# A minibinder against maleamate amidohydrolase

The starting design is a helical minibinder of 90 residues that rests three of its helices against maleamate amidohydrolase from Alphaproteobacteria. All structures and binding effects described here are computed, and none has been measured.

Target sequence: MTKTALIVVDMQNSFLHPDGENFYPVAPEVIEPVRGLIRAAEEGSAIIVHVCDRHREGFADFEQPRLPVHCISGGFNAEFFEGFGPQGRAREILITKRRYSAFFATELALFLNEQGVKRVVICGVKTNVCVRATATDAFANGFAVNVVGPAVNTNRPNLGEASLEDIDRYIGKVVDLETAKDLLA

Starting binder: MSLFFYFLIYAQQYVDGNPALNKDLRKLLKAYVEDPDGDDEERIRRLIAIMRKHGVSEDEIEEAYAQGEAAREEARRTGRDLSTVLRYVR

Modelled complex:
Amino acid sequence: MTKTALIVVDMQNSFLHPDGENFYPVAPEVIEPVRGLIRAAEEGSAIIVHVCDRHREGFADFEQPRLPVHCISGGFNAEFFEGFGPQGRAREILITKRRYSAFFATELALFLNEQGVKRVVICGVKTNVCVRATATDAFANGFAVNVVGPAVNTNRPNLGEASLEDIDRYIGKVVDLETAKDLLA
Amino acid sequence: MSLFFYFLIYAQQYVDGNPALNKDLRKLLKAYVEDPDGDDEERIRRLIAIMRKHGVSEDEIEEAYAQGEAAREEARRTGRDLSTVLRYVR
Repeated sequence: MTKTALIVVDMQNSFLHPDGENFYPVAPEVIEPVRGLIRAAEEGSAIIVHVCDRHREGFADFEQPRLPVHCISGGFNAEFFEGFGPQGRAREILITKRRYSAFFATELALFLNEQGVKRVVICGVKTNVCVRATATDAFANGFAVNVVGPAVNTNRPNLGEASLEDIDRYIGKVVDLETAKDLLA
Repeated sequence: MSLFFYFLIYAQQYVDGNPALNKDLRKLLKAYVEDPDGDDEERIRRLIAIMRKHGVSEDEIEEAYAQGEAAREEARRTGRDLSTVLRYVR
């Protein structure tokens, strides 16, 4: 049985709440698909990894020239959108990141290796930024990569499509909801 | 969903690094949610004016409009349902 982790990327108010600083109209489209994946992982054997983007107020941040200050720790935008984030499940962790990839400068690779995880299933936002960077690093760390097409999106639809094509061609597989749920069982 | 909504989706391509544009687009979205059967042509004119105000080029505006038209047609053909977005906008 291939040990699997579900990686839920940045399901935070910044992107999903209509008052969020980086909200975009299609962001809520992924809410129900991602909830369904979390439920499938909970009912199955997969480890659930919640990833949140958090930045420190009052300090220089290398991302700022490219992305305005966002997801400041302790603020509304950094909070998980209602229904997301850790909820006391048996096989569940939180990873806080400050750059695009959930792996960069975090404990994620170490943790997954210690748990014997060989495969990841990735969902969340944004397809062409944090999701793509996370998928790339998962591949680079030797994990089998699956990105759930219906459970990712972005405010840049053309870049989202291109990113999924690159992922499917060079990094892993882009899968539908049924396939993703089977992997999490 | 109306052509205005799909056009708005593609206008969002230009909001990164442009928070004033994003703020104005969000106001248009909230107004649309409150009255989705309103004057679509008027909303499209306002969206174009806002994009111009915030420095989006005429070529970019035309491209976003064309992308919106194509996406709406494809959504009708494939059955993609974006109406769930309306539940999360207030």

The site centres on the target's loop from P18 to P25 and the helix that follows. Binder helix 1 gathers F5, L8 and Q12 around target P25, while helix 2 follows the loop through N22, R26, L29 and K30. Helix 5 sets V85 and Y88 against target P28, and V89 against target F23. Just beyond helix 1, binder D16 reaches a polar patch at target K126 and N155.

## The target loop and nearby polar patch

Step 1 combines the binder mutations K30A, V85I and R90Y, and predicted binding is weaker. Alanine cannot keep the salt bridge from K30 to target D19, isoleucine adds bulk beside target P28, and tyrosine replaces an arginine that only grazes target P18. The lost charge pair is a plausible cause, but the variant cannot be placed reliably and no mutation is tested alone. The starting sequence remains the working design.

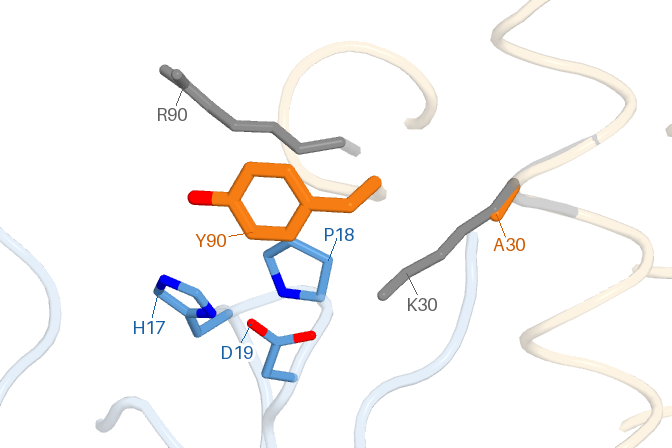
R90Y and K30A are overlaid on the earlier pose near target H17, P18 and D19, with old side chains gray, new ones orange and target residues blue. Here and below, any dashes link polar atoms that lie close in one sampled model; the text goes by what most predictions agree on, which may be fewer bonds.

With L8F, G17S and R26L in step 2, predicted binding is greatly reduced. A larger ring replaces the leucine lying on target P25, and a flexible loop glycine near target P68 acquires a side chain. Leucine at binder position 26 cannot reproduce arginine's hydrogen bond to the backbone of target G20. Any of these could matter, and all are discarded.

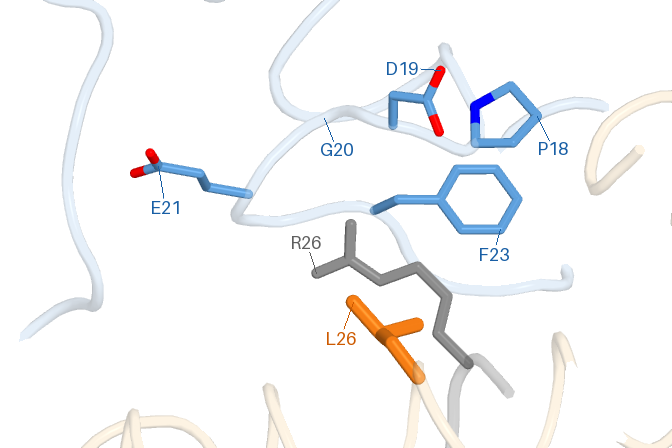
R26L is shown beside target P18, D19, G20, E21 and F23.

Step 3, V33A, leaves predicted binding essentially unchanged. Neither side chain at this helix 2 position keeps a lasting contact with the target, which probably explains why trimming it matters so little. The working design retains valine.

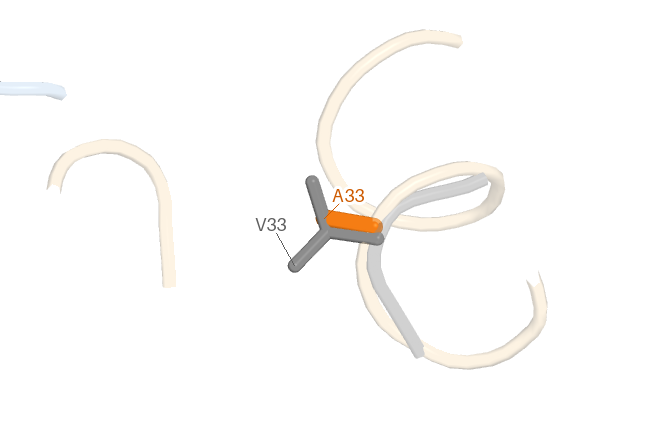
V33A is shown with no target residue close enough to draw.

Step 4 brings D16T, N22K and R90M, which together are predicted to destabilize the complex severely. Binder D16 normally forms a salt bridge with target K126 and a hydrogen bond to target N155. Binder N22 bonds to the backbone of target E21, whereas R90 is peripheral. Disrupting those polar contacts may explain the loss, though the new arrangement is uncertain. The set is dropped.

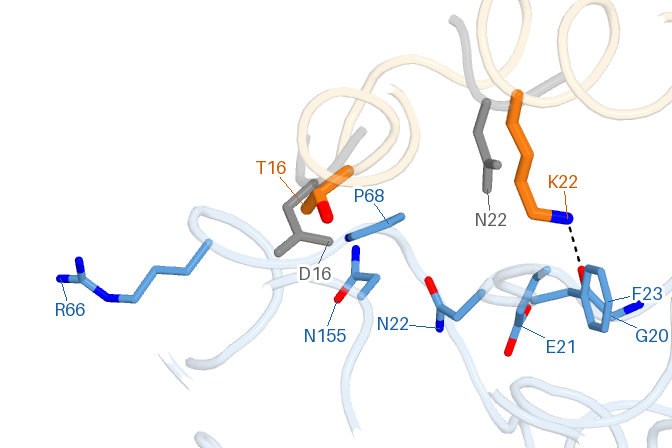
N22K and D16T appear with target G20 through F23, R66, P68 and N155.

## Around the target's P25 and P28

In step 5, L8R makes predicted binding much weaker. The helix 1 leucine covers the nonpolar ring of target P25, and no dependable pose emerges with arginine. A charged group is probably costly against a ring that offers it no partner. L8 stays.

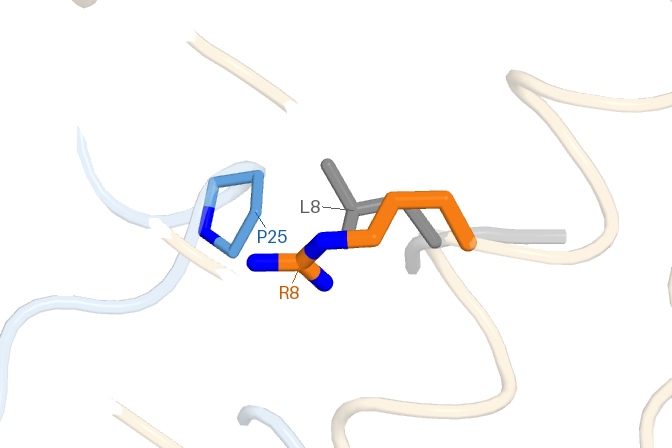
L8R is shown next to target P25.

V85F, in step 6, is predicted to destabilize the complex strongly. Valine in helix 5 sits against target P28. Phenylalanine is also hydrophobic, so the likely difficulty is fitting its large, rigid ring, although no trustworthy structure confirms a clash. It is not kept.

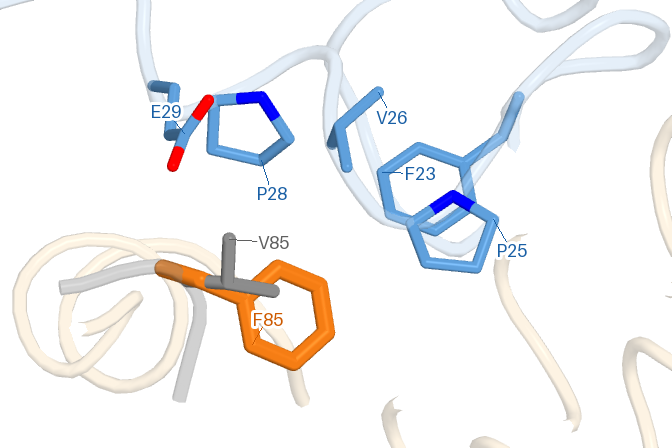
V85F appears among target F23, P25, V26, P28 and E29.

Step 7 introduces I9L, L82N and R87N, and predicted binding is sharply reduced. I9L reshapes a helix 1 contact with target V26. In helix 5, L82N puts a polar amide where leucine leans on target E29, and R87N shortens a residue that just brushes target E32. Poorer packing is possible, as is a less stable helix, since asparagine is a weak helix former. The effects cannot be separated, and none of the three is retained.

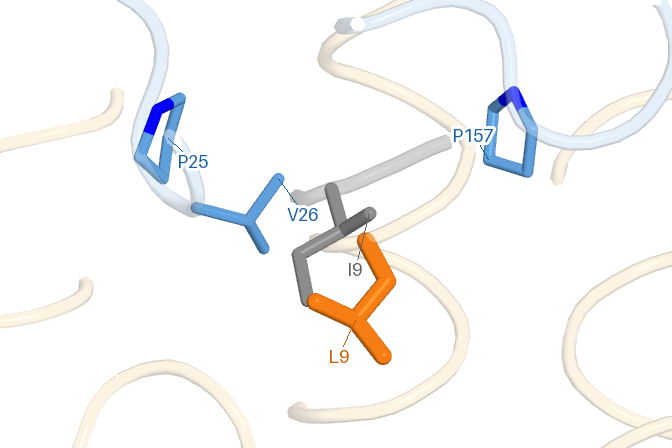
I9L is drawn with target P25, V26 and P157.

## The binder loop and helix 5

Predicted binding is far weaker with D16L in step 8. Leucine resembles aspartate in shape, but its side chain can neither pair with target K126 nor hydrogen-bond to target N155. Although its placement is unresolved, this single mutation suggests that the patch needs a polar partner, probably an acidic one. D16 remains.

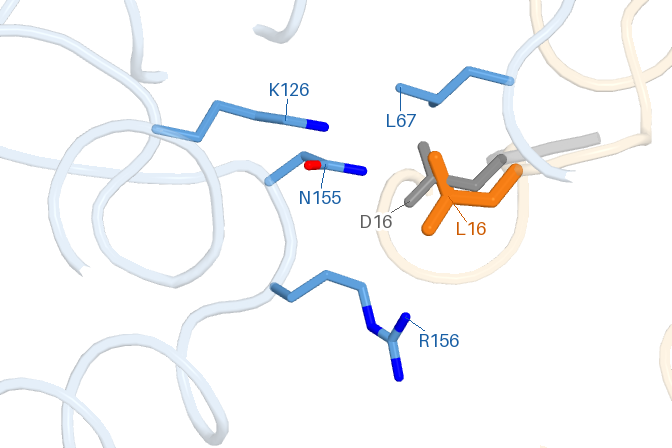
D16L is overlaid on the earlier pose beside target L67, K126, N155 and R156.

Step 9 joins D16H, G17Y and Y88T, greatly reducing predicted binding. Histidine removes the same negative charge, and tyrosine adds bulk to the neighbouring loop position. Threonine is probably too short to replace Y88, which spans target P28, I31 and F81 and hydrogen-bonds to target E32. Step 8 makes position 16 a suspect without clearing the others. The working design stays as it is.

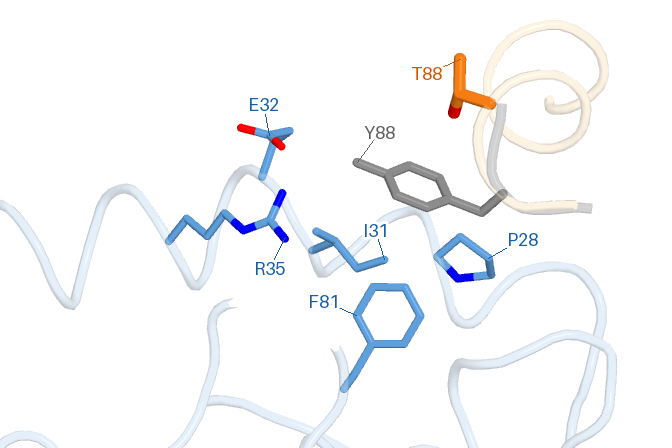
Y88T is shown with target P28, I31, E32, R35 and F81.

Step 10 combines R43N, T84K and V85L, and predicted binding is stronger. Binder positions 43 and 84 have no persistent target contact before or after. Leucine 85 extends valine's contact with target P28 to target V26 and E29. Meanwhile, binder L82 stops packing against target E29, and hydrogen bonds from R26 to target G20 and from Y88 to target E32 disappear. The broader leucine contact is a tempting explanation, but this step does not isolate it. All three mutations enter the working design.

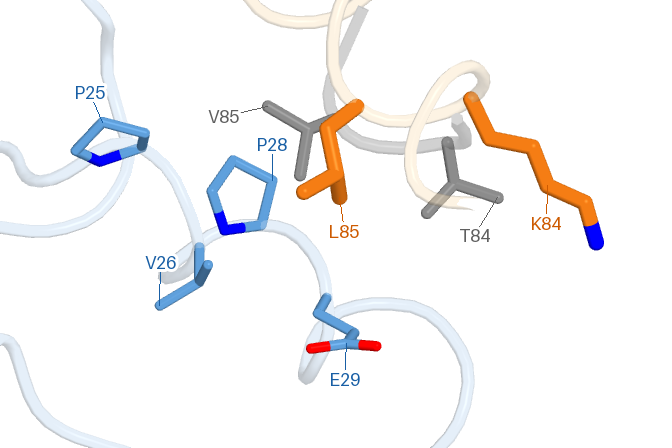
V85L and T84K appear beside target P25, V26, P28 and E29.

## Helix 1 and the target backbone

Q12W, in step 11, is predicted to stabilize the complex. Like glutamine, tryptophan lies against target Y24 and P25 and keeps a backbone hydrogen bond to target N155. It also adds a hydrogen bond to the backbone of target F23. An indole plausibly suits this spot because it combines a broad nonpolar face with an NH donor. Elsewhere, binder R26 gains bonds to the backbone of target P18 and G20, while L8 loses its contact with target P25. W12 is carried forward.

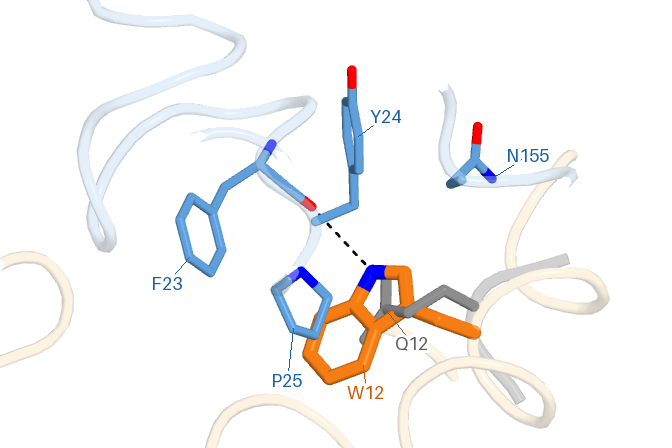
Q12W is drawn with target F23, Y24, P25 and N155.

Step 12 makes the mutation W12L, and predicted binding is much weaker. Leucine has no side-chain donor for the backbone of target F23 and offers less surface to target Y24 and P25. No convincing pose is found, but the result suggests that hydrophobicity alone is insufficient here. The working design keeps tryptophan.

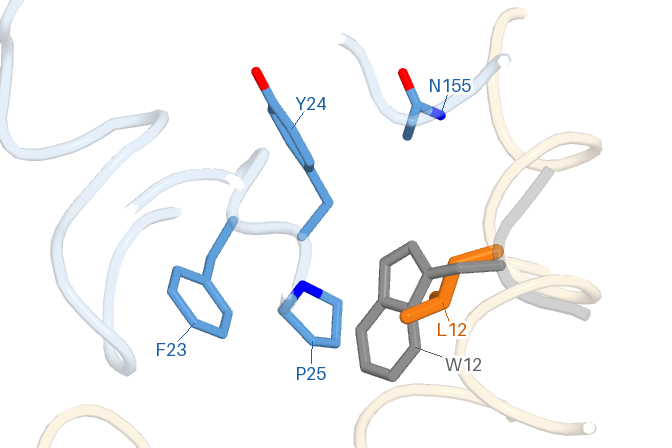
W12L is drawn with target F23, Y24, P25 and N155.

## Where the binder helices flank the loop

Together, I9R, R26L and L85R in step 13 are predicted to destabilize the complex greatly. Arginines replace nonpolar residues that both touch target V26, with L85 also covering target P28 and E29. R26L removes a side chain that now bonds to the backbone of target P18, G20 and E21. Buried charge and lost hydrogen bonds are both reasonable explanations, and the mutations are set aside.

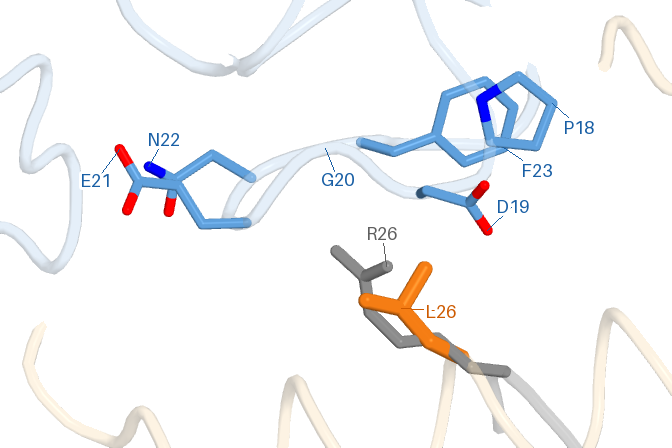
R26L appears along the target loop from P18 to F23.

Predicted binding is about the same after L85V in step 14. Valine loses the contact with target V26 but still meets target P28 and E29. Leucine's extra reach therefore seems to add little, at least with W12 present, which cautions against crediting it alone for step 10. L85 stays in the working design.

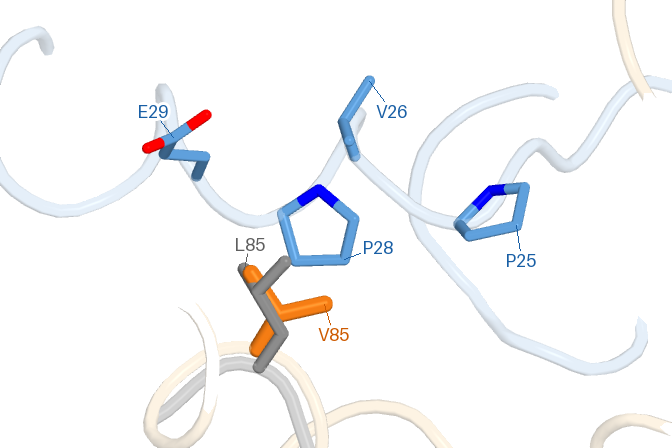
L85V is shown against target P25, V26, P28 and E29.

Step 15 introduces N18Q, L82P and V89Y, and predicted binding is improved. Binder position 18 has no regular target contact in either form, and proline 82 gives up only a glancing touch on target E29. Tyrosine 89 keeps valine's contact with target F23, extends onto target P25 and hydrogen-bonds to that proline's backbone. Binder I9, W12 and P19 gain packing against target P25, F23 and P68, respectively, while R26 loses its hydrogen bonds to the loop. Tyrosine offers the most direct explanation, but its contribution is not isolated. All three mutations are kept.

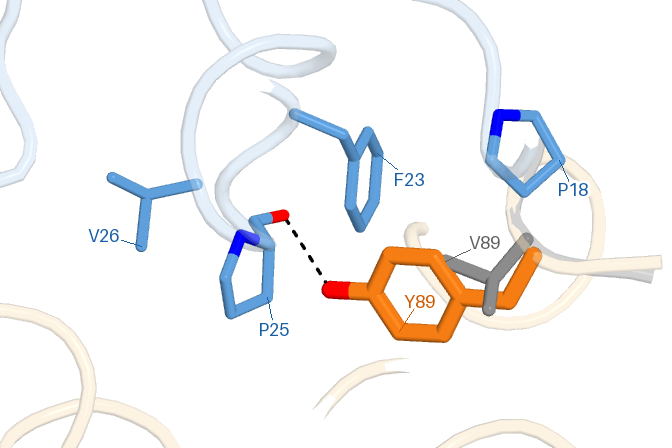
V89Y appears with target P18, F23, P25 and V26.

## The whole interface

This working design is the best overall, with much stronger predicted binding than the start. It carries Q12W, N18Q, R43N, L82P, T84K, V85L and V89Y.

Final binder: MSLFFYFLIYAWQYVDGQPALNKDLRKLLKAYVEDPDGDDEENIRRLIAIMRKHGVSEDEIEEAYAQGEAAREEARRTGRDPSKLLRYYR

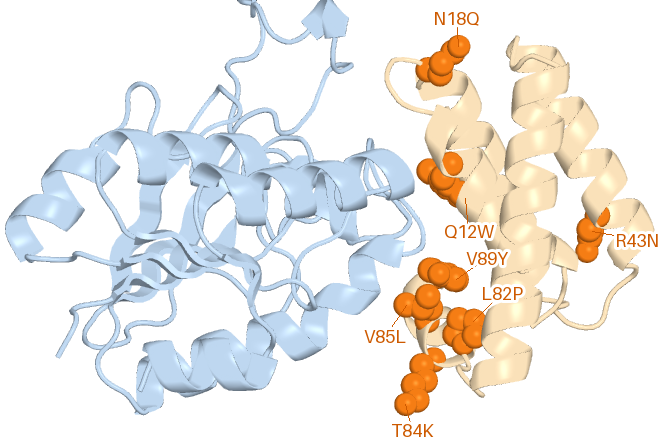
The final complex shows the target in pale blue and the binder in pale orange, with side chains that differ from the start as orange spheres.

The predictions favor a binder that covers the target from F23 to P28 with nonpolar surface while hydrogen-bonding to its exposed backbone. Tryptophan at binder position 12 is the clearest example, and tyrosine at 89 fits the same pattern on less direct evidence. Position 85 suits valine or leucine. Binder I9, L29 and Y88 supply the surrounding packing, and Y10 and Q13 meet target P157 and R156.

Among the polar contacts, the predictions favor aspartate at binder position 16, which ends up paired with both target K126 and R156. Keeping K30 opposite target D19 also looks sensible, though less firmly established. The changes most clearly to avoid are arginine at 8, phenylalanine at 85, and leucine at 12 or 16, each of which alone greatly weakens predicted binding.